# Side-chain swaps in a minibinder against triosephosphate isomerase

Target, triosephosphate isomerase: MKPLLVINFKSYETSFGENAIAIAKASEKVEKETNVKIILAVPFTEIYRIASSTNVDVFAQHVDTLQPGAGTGYTIAEMIKDAGAKGSILNHSEHRLRIDEIEEAIKRLKQNNLKSLVCANTPSATASVSLLGSDIVAMEPPELIGSGISVSKAKPELITQTISKVKALNVKIPILVGAGITNKEDCKKSIELGADGVLLSSVVMKSKDFYKTILDLAEGLIKT

Starting binder: GDDDDEEEEEIIRDLLDIVPEYMDMVREVKDKKKRLRLIRKLAEFLMKLSADILSKLAVEFREALEEIEEEDGDDDDDMEELFEELERARRRR

Predicted starting complex, target first:
Amino acid sequence: MKPLLVINFKSYETSFGENAIAIAKASEKVEKETNVKIILAVPFTEIYRIASSTNVDVFAQHVDTLQPGAGTGYTIAEMIKDAGAKGSILNHSEHRLRIDEIEEAIKRLKQNNLKSLVCANTPSATASVSLLGSDIVAMEPPELIGSGISVSKAKPELITQTISKVKALNVKIPILVGAGITNKEDCKKSIELGADGVLLSSVVMKSKDFYKTILDLAEGLIKT
Amino acid sequence: GDDDDEEEEEIIRDLLDIVPEYMDMVREVKDKKKRLRLIRKLAEFLMKLSADILSKLAVEFREALEEIEEEDGDDDDDMEELFEELERARRRR
Repeated sequence: MKPLLVINFKSYETSFGENAIAIAKASEKVEKETNVKIILAVPFTEIYRIASSTNVDVFAQHVDTLQPGAGTGYTIAEMIKDAGAKGSILNHSEHRLRIDEIEEAIKRLKQNNLKSLVCANTPSATASVSLLGSDIVAMEPPELIGSGISVSKAKPELITQTISKVKALNVKIPILVGAGITNKEDCKKSIELGADGVLLSSVVMKSKDFYKTILDLAEGLIKT
Repeated sequence: GDDDDEEEEEIIRDLLDIVPEYMDMVREVKDKKKRLRLIRKLAEFLMKLSADILSKLAVEFREALEEIEEEDGDDDDDMEELFEELERARRRR
């Protein structure tokens, strides 16, 4: 299985418009040059623009559970699919869902042949949501988000505990880790501890050279 | 063997952390039918564990339920439902 690099655009000045396209094209180039699978989780407004401009897989950052119908202001699985998304993040710490909402969103995504990446804050929470049938899970301790200190350095036991707990449930899906990742070595340590990839944001979104930054991170994920 | 015992103990330790966390998440769900469905999803997974692990989990949860009963609440009902699902699974094996 290829290591996963998920770049969560969030809502930075670079998350939309010309910079979003530049990041997507840099990601596409890195994906072609390395054995790393890249997924871009982008604002709803950018899904169609990026998906129609590049071959990199695009995810939404959230999806609502409503069926087509009444729902002013909601964005549903059919809409992101039509725009060209391949899946969605769910339950990121900046947009928490109840467990029943996570379960329903997974179901709605699956009905549309879309993948789900469910985030959680702790090893036990990550294992808990892994029972809901998602395609990917990510563990991101909120105290390290935006800190500049990677989970692989500050609390490496959270990575190994997450892997152990998901394995104890006999759930066989990719496990990503995130929070505070700033460089190639953070990615390398995450892989060495047993993660299948990383979920990250500001290191790319605030970088001065998108291609060089993404390439460096991707190279850290490759086992040698 | 001794290696099997250590692996089993690690699994039990992990499950003793996971199950309360999962049940805490379920507690936030107001709809009783949805809560019951989520409890059954966990129970269905636990029923696939070896009889020895399942038996030890049932004992640990029975002891925890006895301590909680003095505090009351909807949380007690949900834990009791999980316990009953585990006991039913143990008897079927």

All structures and effects on binding described here are computed estimates, untested by experiment.

## D14K + K34Q + R37M

Once D14K + K34Q + R37M is introduced, binding is expected to decrease relative to the baseline, the best design so far, which here is the starting binder.

Binder residues D14, K34 and R37 originally form salt bridges with the target's K165, D100 and E103, respectively. K14 keeps the hydrogen bond to target S164 but puts a positive charge beside K165. Q34 only grazes target D100, and M37 finds no lasting partner. Lost charge pairing probably explains the decline, though no swap is isolated.

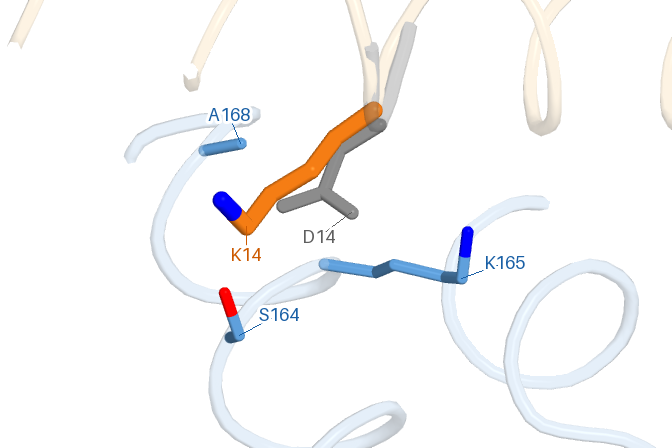
Binder swap D14K beside target S164, K165 and A168, with the old side chain gray, the new one orange and target residues blue. In every panel, a dashed line is a polar contact in that particular model; a bond that most other predictions lack is treated as absent in the text.

## I18V + R37W

I18V + R37W is expected to leave binding about as it is, and the baseline stands.

The binder's V18, a carbon shorter than isoleucine, still rests against target A127 and K165 but no longer reaches L169. W37 replaces the salt bridge to target E103 with a hydrogen bond. Binder L15 and D17 gain packing against target A168 and K165, respectively, which may offset these losses.

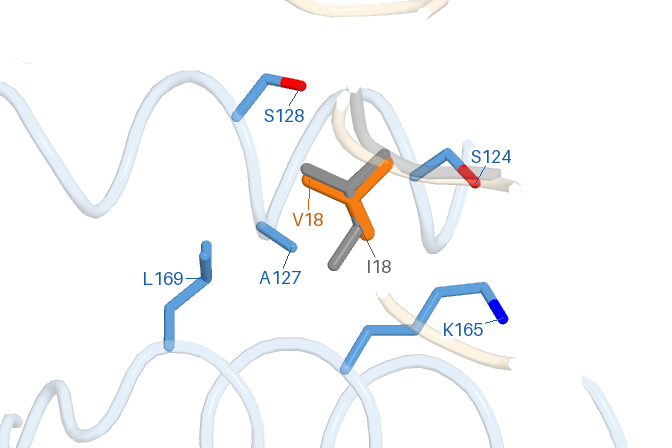
Binder swap I18V among target S124, A127, S128, K165 and L169.

## D17S + L38Y

With D17S + L38Y in place, the target is predicted to be engaged less well than by the baseline.

Binder S17 hydrogen-bonds to target S124 and K165 but gives up the aspartate's salt bridge to K165. Y38 keeps the leucine's contacts with target I99 and D100, reaches L132 and hydrogen-bonds to E103, while binder K34 stops packing against D100. The added contacts may not repay the lost charge pair or the cost of taking a hydroxyl out of water.

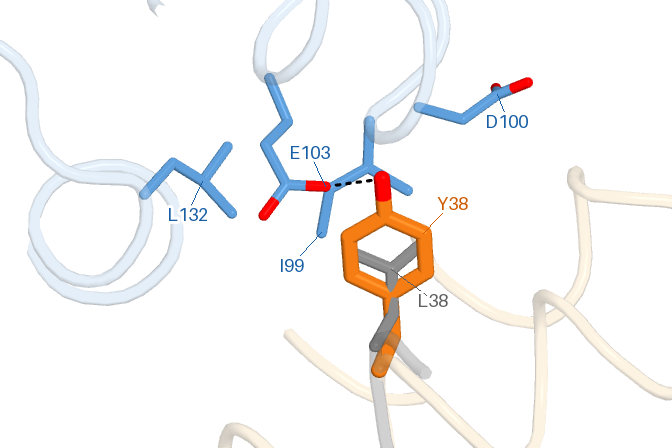
Binder swap L38Y with target I99, D100, E103 and L132.

## L15V + E28Q + L38F

Carrying L15V + E28Q + L38F, the modelled complex appears about as stable as the baseline, so the swaps are not kept.

Binder F38 extends beyond target I99 and D100 to E103 and L132, while the shorter V15 nearly loses hold of target L169. Binder position 28 only brushes target R98, before and after. The binder also loses K34's packing and I18's backbone hydrogen bond. Gains and losses plausibly cancel, and there seems to be room for a nonpolar ring at position 38.

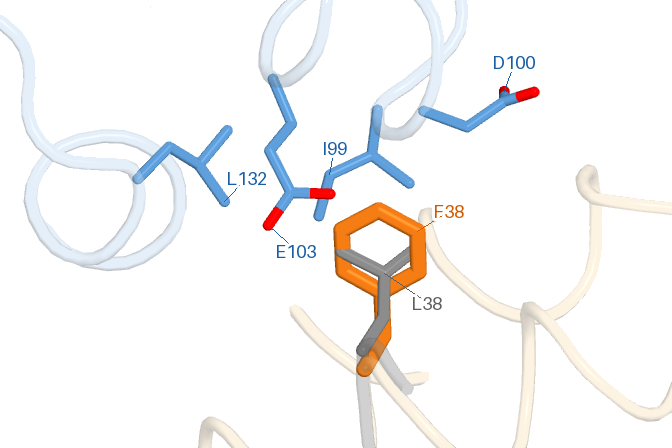
Binder swap L38F with target I99, D100, E103 and L132.

## I18L + M25F + L38E

For the binder carrying I18L + M25F + L38E, predicted association is strongly disfavored relative to the baseline.

This candidate cannot be placed reliably on the target, so its contacts are unknown. In the baseline, binder I18 lies against target A127, K165 and L169, while M25 and L38 share target I99. A glutamate at 38 would bring a negative charge to that nonpolar residue and its acidic neighbor D100. This is a plausible cause, although the altered shapes at 18 and 25 may contribute.

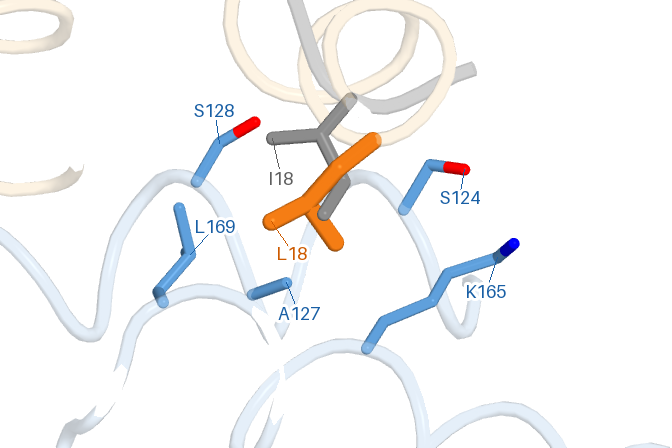
Binder swap I18L, laid onto the baseline's pose, near target S124, A127, S128, K165 and L169.

## R40Q + F45K

Our model estimates that R40Q + F45K makes little difference to binding, and the baseline is retained.

Binder position 40 has no persistent contact in either form. F45 lies against target L131 and L169, whereas K45 packs against L131 and hydrogen-bonds to the backbone of L169. Lysine's hydrocarbon stem and polar tip seem able to stand in for the ring, even though binder I18 loses its backbone hydrogen bond to target S128.

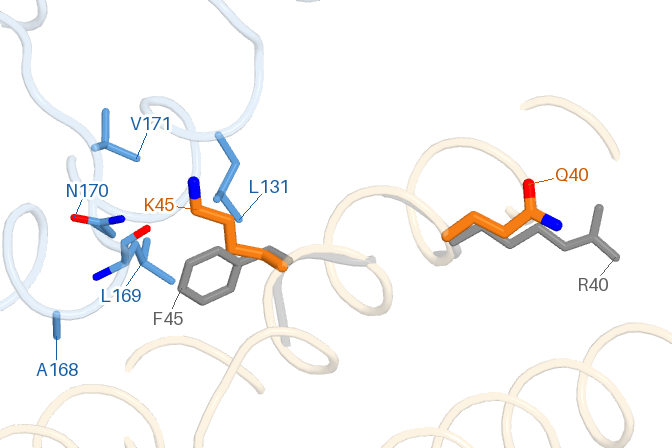
Binder swaps F45K and R40Q with target L131, A168, L169, N170 and V171.

## D17T + E21P + K34Q

Once D17T + E21P + K34Q is introduced, binding is expected to fall far below the baseline.

Binder T17 keeps a hydrogen bond to target K165 in place of a salt bridge, and Q34 lets go of target D100. P21 touches target S124 but loses the glutamate's contact with A125. Proline lacks the amide hydrogen a helix relies on, so it may distort the first helix; consistent with this, neighboring Y22 loses its backbone hydrogen bond to target S128.

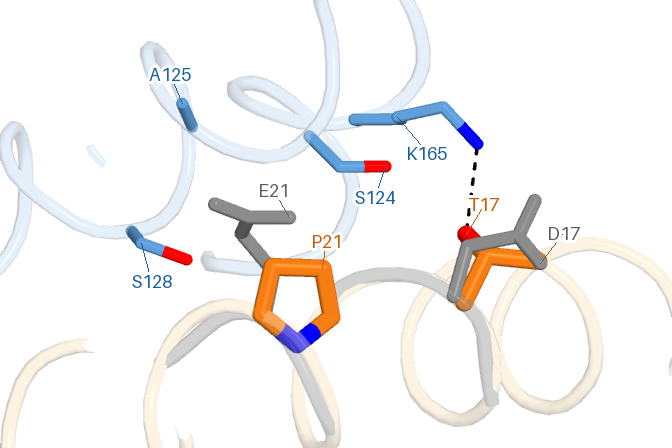
Binder swaps E21P and D17T with target S124, A125, S128 and K165.

## D14T + V26A

D14T + V26A is expected to weaken binding.

Binder T14 settles against target K165, A168 and L169, without the aspartate's salt bridge to K165 or hydrogen bond to S164. Binder E10 picks up S164, but I18 loses target K165 and Y22 loses its backbone hydrogen bond. Since binder position 26 only skims target I99 in either form, the missing carboxylate at 14 is the likelier cause.

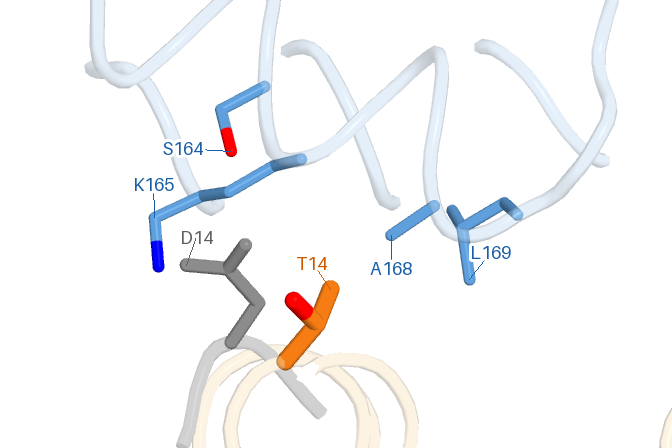
Binder swap D14T beside target S164, K165, A168 and L169.

## M25S + L49M

With M25S + L49M in place, the target is predicted to be engaged about as well as by the baseline, which stays unchanged.

Binder M25 spans target I99, A125, S128 and V129, whereas the small S25 touches only I99, now joined there by binder V26. M49 loses the leucine's faint contact with target A168, and binder F45 leaves target L131. That so much packing can go suggests methionine's long reach is dispensable.

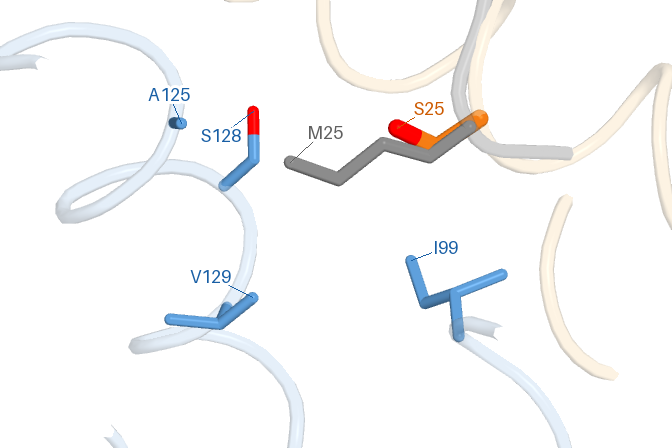
Binder swap M25S with target I99, A125, S128 and V129.

## V29T + L38R + K41R

Carrying V29T + L38R + K41R, the modelled complex appears far less stable than the baseline.

No dependable binding geometry emerges for this candidate. In the baseline, binder V29 touches target D100, L38 covers target I99 and D100, and K41 pairs with target E103 while resting on L132. Arginines might seem suited to these acids, but a bulky charged group at 38 could spoil the nonpolar contact with I99. The other swaps may share the blame.

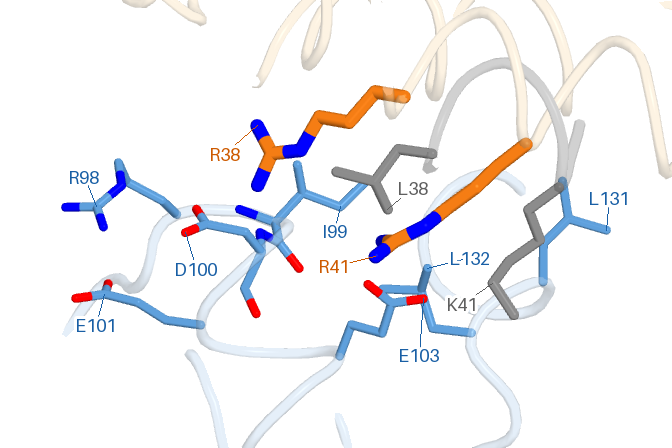
Binder swaps L38R and K41R, laid onto the baseline's pose, near target I99, D100, E103 and L132.

## D14E + E21T + L38K

For the binder carrying D14E + E21T + L38K, predicted association is disfavored relative to the baseline.

Binder E14 preserves the aspartate's interactions and adds target A168, while T21 still meets target S124 and A125. K38 keeps the leucine's packing partners and forms a salt bridge with target E103, but binder R37 loses its own bridge to that residue. The charge pair merely changes hands, perhaps leaving nothing to repay the cost of a charge near target I99.

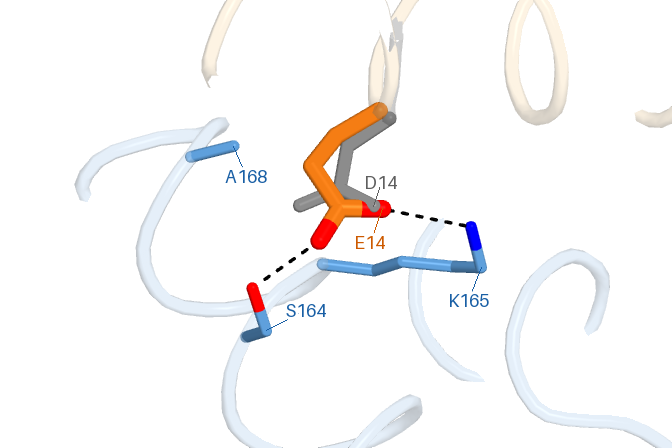
Binder swap D14E beside target S164, K165 and A168.

## I11R + I18V

Our model estimates that I11R + I18V boosts binding, and this candidate becomes the baseline.

Binder I11 simply rests on target A168. R11 keeps that packing and adds a hydrogen bond to the A168 backbone, a role suited to a long stem tipped with donors. V18 contacts target A127, K165 and L169, without the earlier backbone hydrogen bond to S128. Binder L15, D17 and V26 gain packing, while F45 loses target L131. I18V gave no gain alongside R37W, which points toward R11, although neither swap is tested alone.

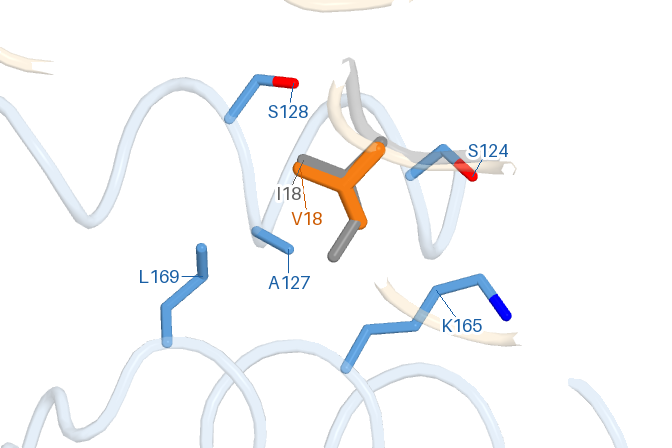
Binder swap I18V among target S124, A127, S128, K165 and L169.

## R11W + D14S + K41Y

Once R11W + D14S + K41Y is introduced, binding is expected to decrease relative to the new baseline.

Binder W11 reproduces the arginine's contacts with target A168. S14, however, loses the hydrogen bond to target S164 and the salt bridge to K165, and Y41 trades its bridge to target E103 for a hydrogen bond and contact with L132. Binder K34 gains a bridge to target E104, but R37 now sits near the like-charged target K107. Poorer charge matching overall is a reasonable reading.

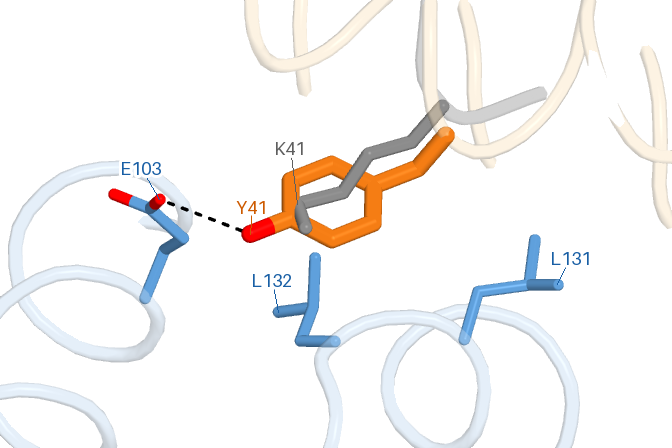
Binder swap K41Y with target E103, L131 and L132.

## Y22H + F45R + L82T

Y22H + F45R + L82T is expected to weaken binding.

Binder Y22 spreads across target I99, S128 and L131, whereas the smaller H22 holds only S128, through packing and a hydrogen bond. R45 lies against target L131 and L169 and hydrogen-bonds to the backbone of L169 and N170. Binder V18 and M25 both shed contacts, so thinner nonpolar packing may outweigh the new bonds. Binder position 82 is off the interface, though T82 could affect the fold.

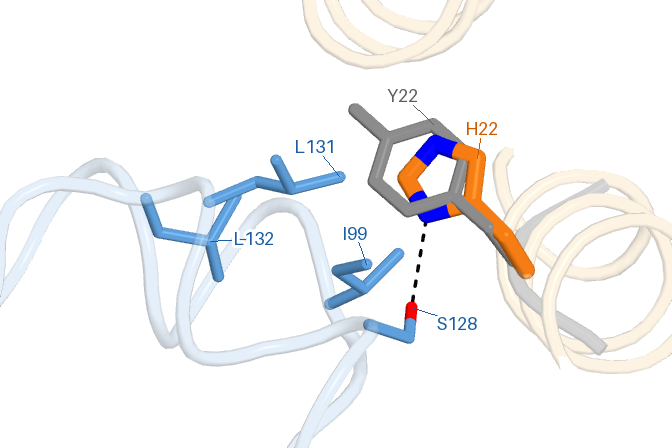
Binder swap Y22H with target I99, S128, L131 and L132.

## M25L + S50P + D77P

With M25L + S50P + D77P in place, the target is predicted to be engaged better than by the baseline. These swaps are carried forward alongside I11R + I18V.

Binder L25 retains target I99 and gives up methionine's contacts with A125, S128 and V129. Binder positions 50, in a loop, and 77, in the fourth helix, make no lasting target contact before or after. The contacts do not explain the gain. Leucine and proline are less flexible than the residues they replace and might lower the cost of ordering the binder, but that is conjecture.

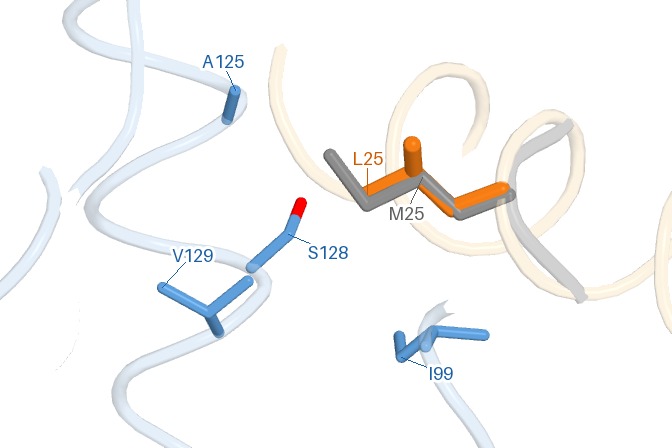
Binder swap M25L with target I99, A125, S128 and V129.

## L15W + V18W + Y22H

Carrying L15W + V18W + Y22H, the modelled complex appears much less stable than the baseline.

The candidate's position on the target is too uncertain to assign contacts. In the baseline, binder L15 fits against target A168 and L169, and V18 against target A127, K165 and L169. Tryptophans on successive turns probably crowd this meeting of helices, while H22 would offer less surface than tyrosine to target I99 and L131.

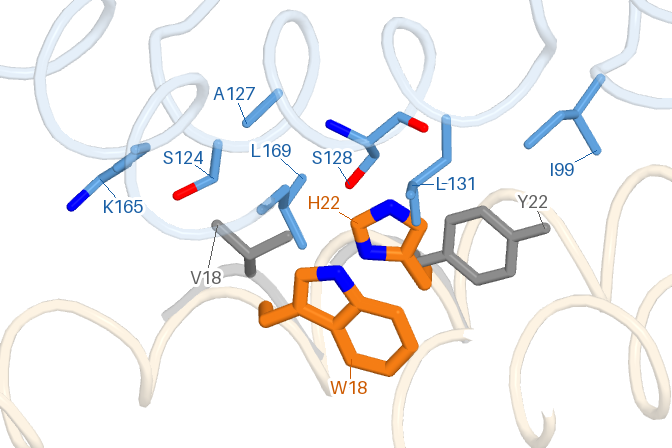
Binder swaps Y22H and V18W, laid onto the baseline's pose, near target I99, A127, S128, L131, K165 and L169.

## Y22H + D52G

For the binder carrying Y22H + D52G, predicted association is on par with the baseline, and neither swap is kept.

Binder H22 again hydrogen-bonds to target S128 and gives up I99 and L131. Binder L42 picks up L131, perhaps compensating, while V18 loses target L169. Binder position 52 stays clear of the target. Histidine thus seems tolerable at 22, which suggests that the earlier declines involving Y22H depend on its companion swaps.

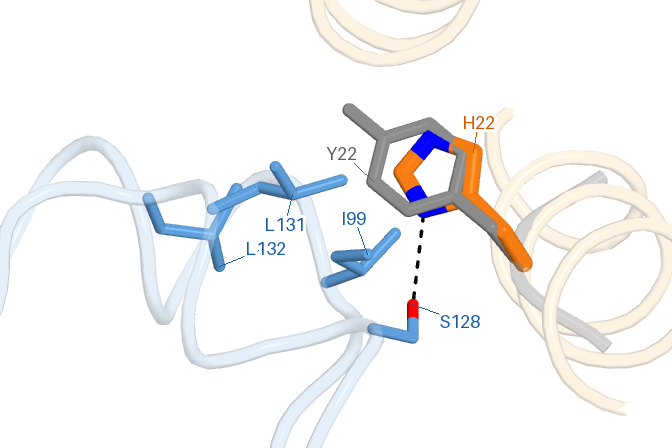
Binder swap Y22H beside target I99, S128, L131 and L132.

## The resulting design: I11R + I18V + M25L + S50P + D77P

The best design overall carries these five swaps. It is predicted to bind better than the starting binder, and its interface is modelled with confidence.

Final binder: GDDDDEEEEERIRDLLDVVPEYMDLVREVKDKKKRLRLIRKLAEFLMKLPADILSKLAVEFREALEEIEEEDGDDDPDMEELFEELERARRRR

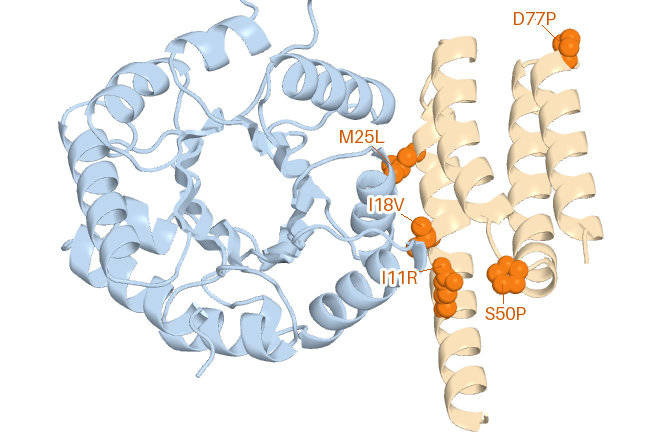
The final complex, with the target pale blue, the binder pale orange and side chains that differ from the start as orange spheres.

## What this target wants from a binder

The predictions favor nonpolar packing against target I99, L131 and L169, flanked by complementary charges. Because every candidate combines swaps, the preferences at single positions are inferences.

On the binder's first helix, they favor aspartates at 14 and 17 facing target K165; every candidate that alters either fares worse, even with glutamate at 14. Position 11 appears to suit a long hydrogen-bond donor such as arginine, able to reach the backbone of target A168. Modest aliphatic side chains serve at binder positions 15, 18 and 25. Binder Y22 links target I99, S128 and L131, though histidine can be tolerated.

On the second helix, the predictions favor leucine at 38 over target I99, with phenylalanine also accommodated, and positive side chains at 37 and 41 facing target E103. Binder K34, beside target D100, seems worth retaining, while position 45 accepts phenylalanine or lysine.

The modelled outcomes argue against a charge at binder position 38, paired tryptophans at 15 and 18, proline at 21, and giving up several salt bridges at once.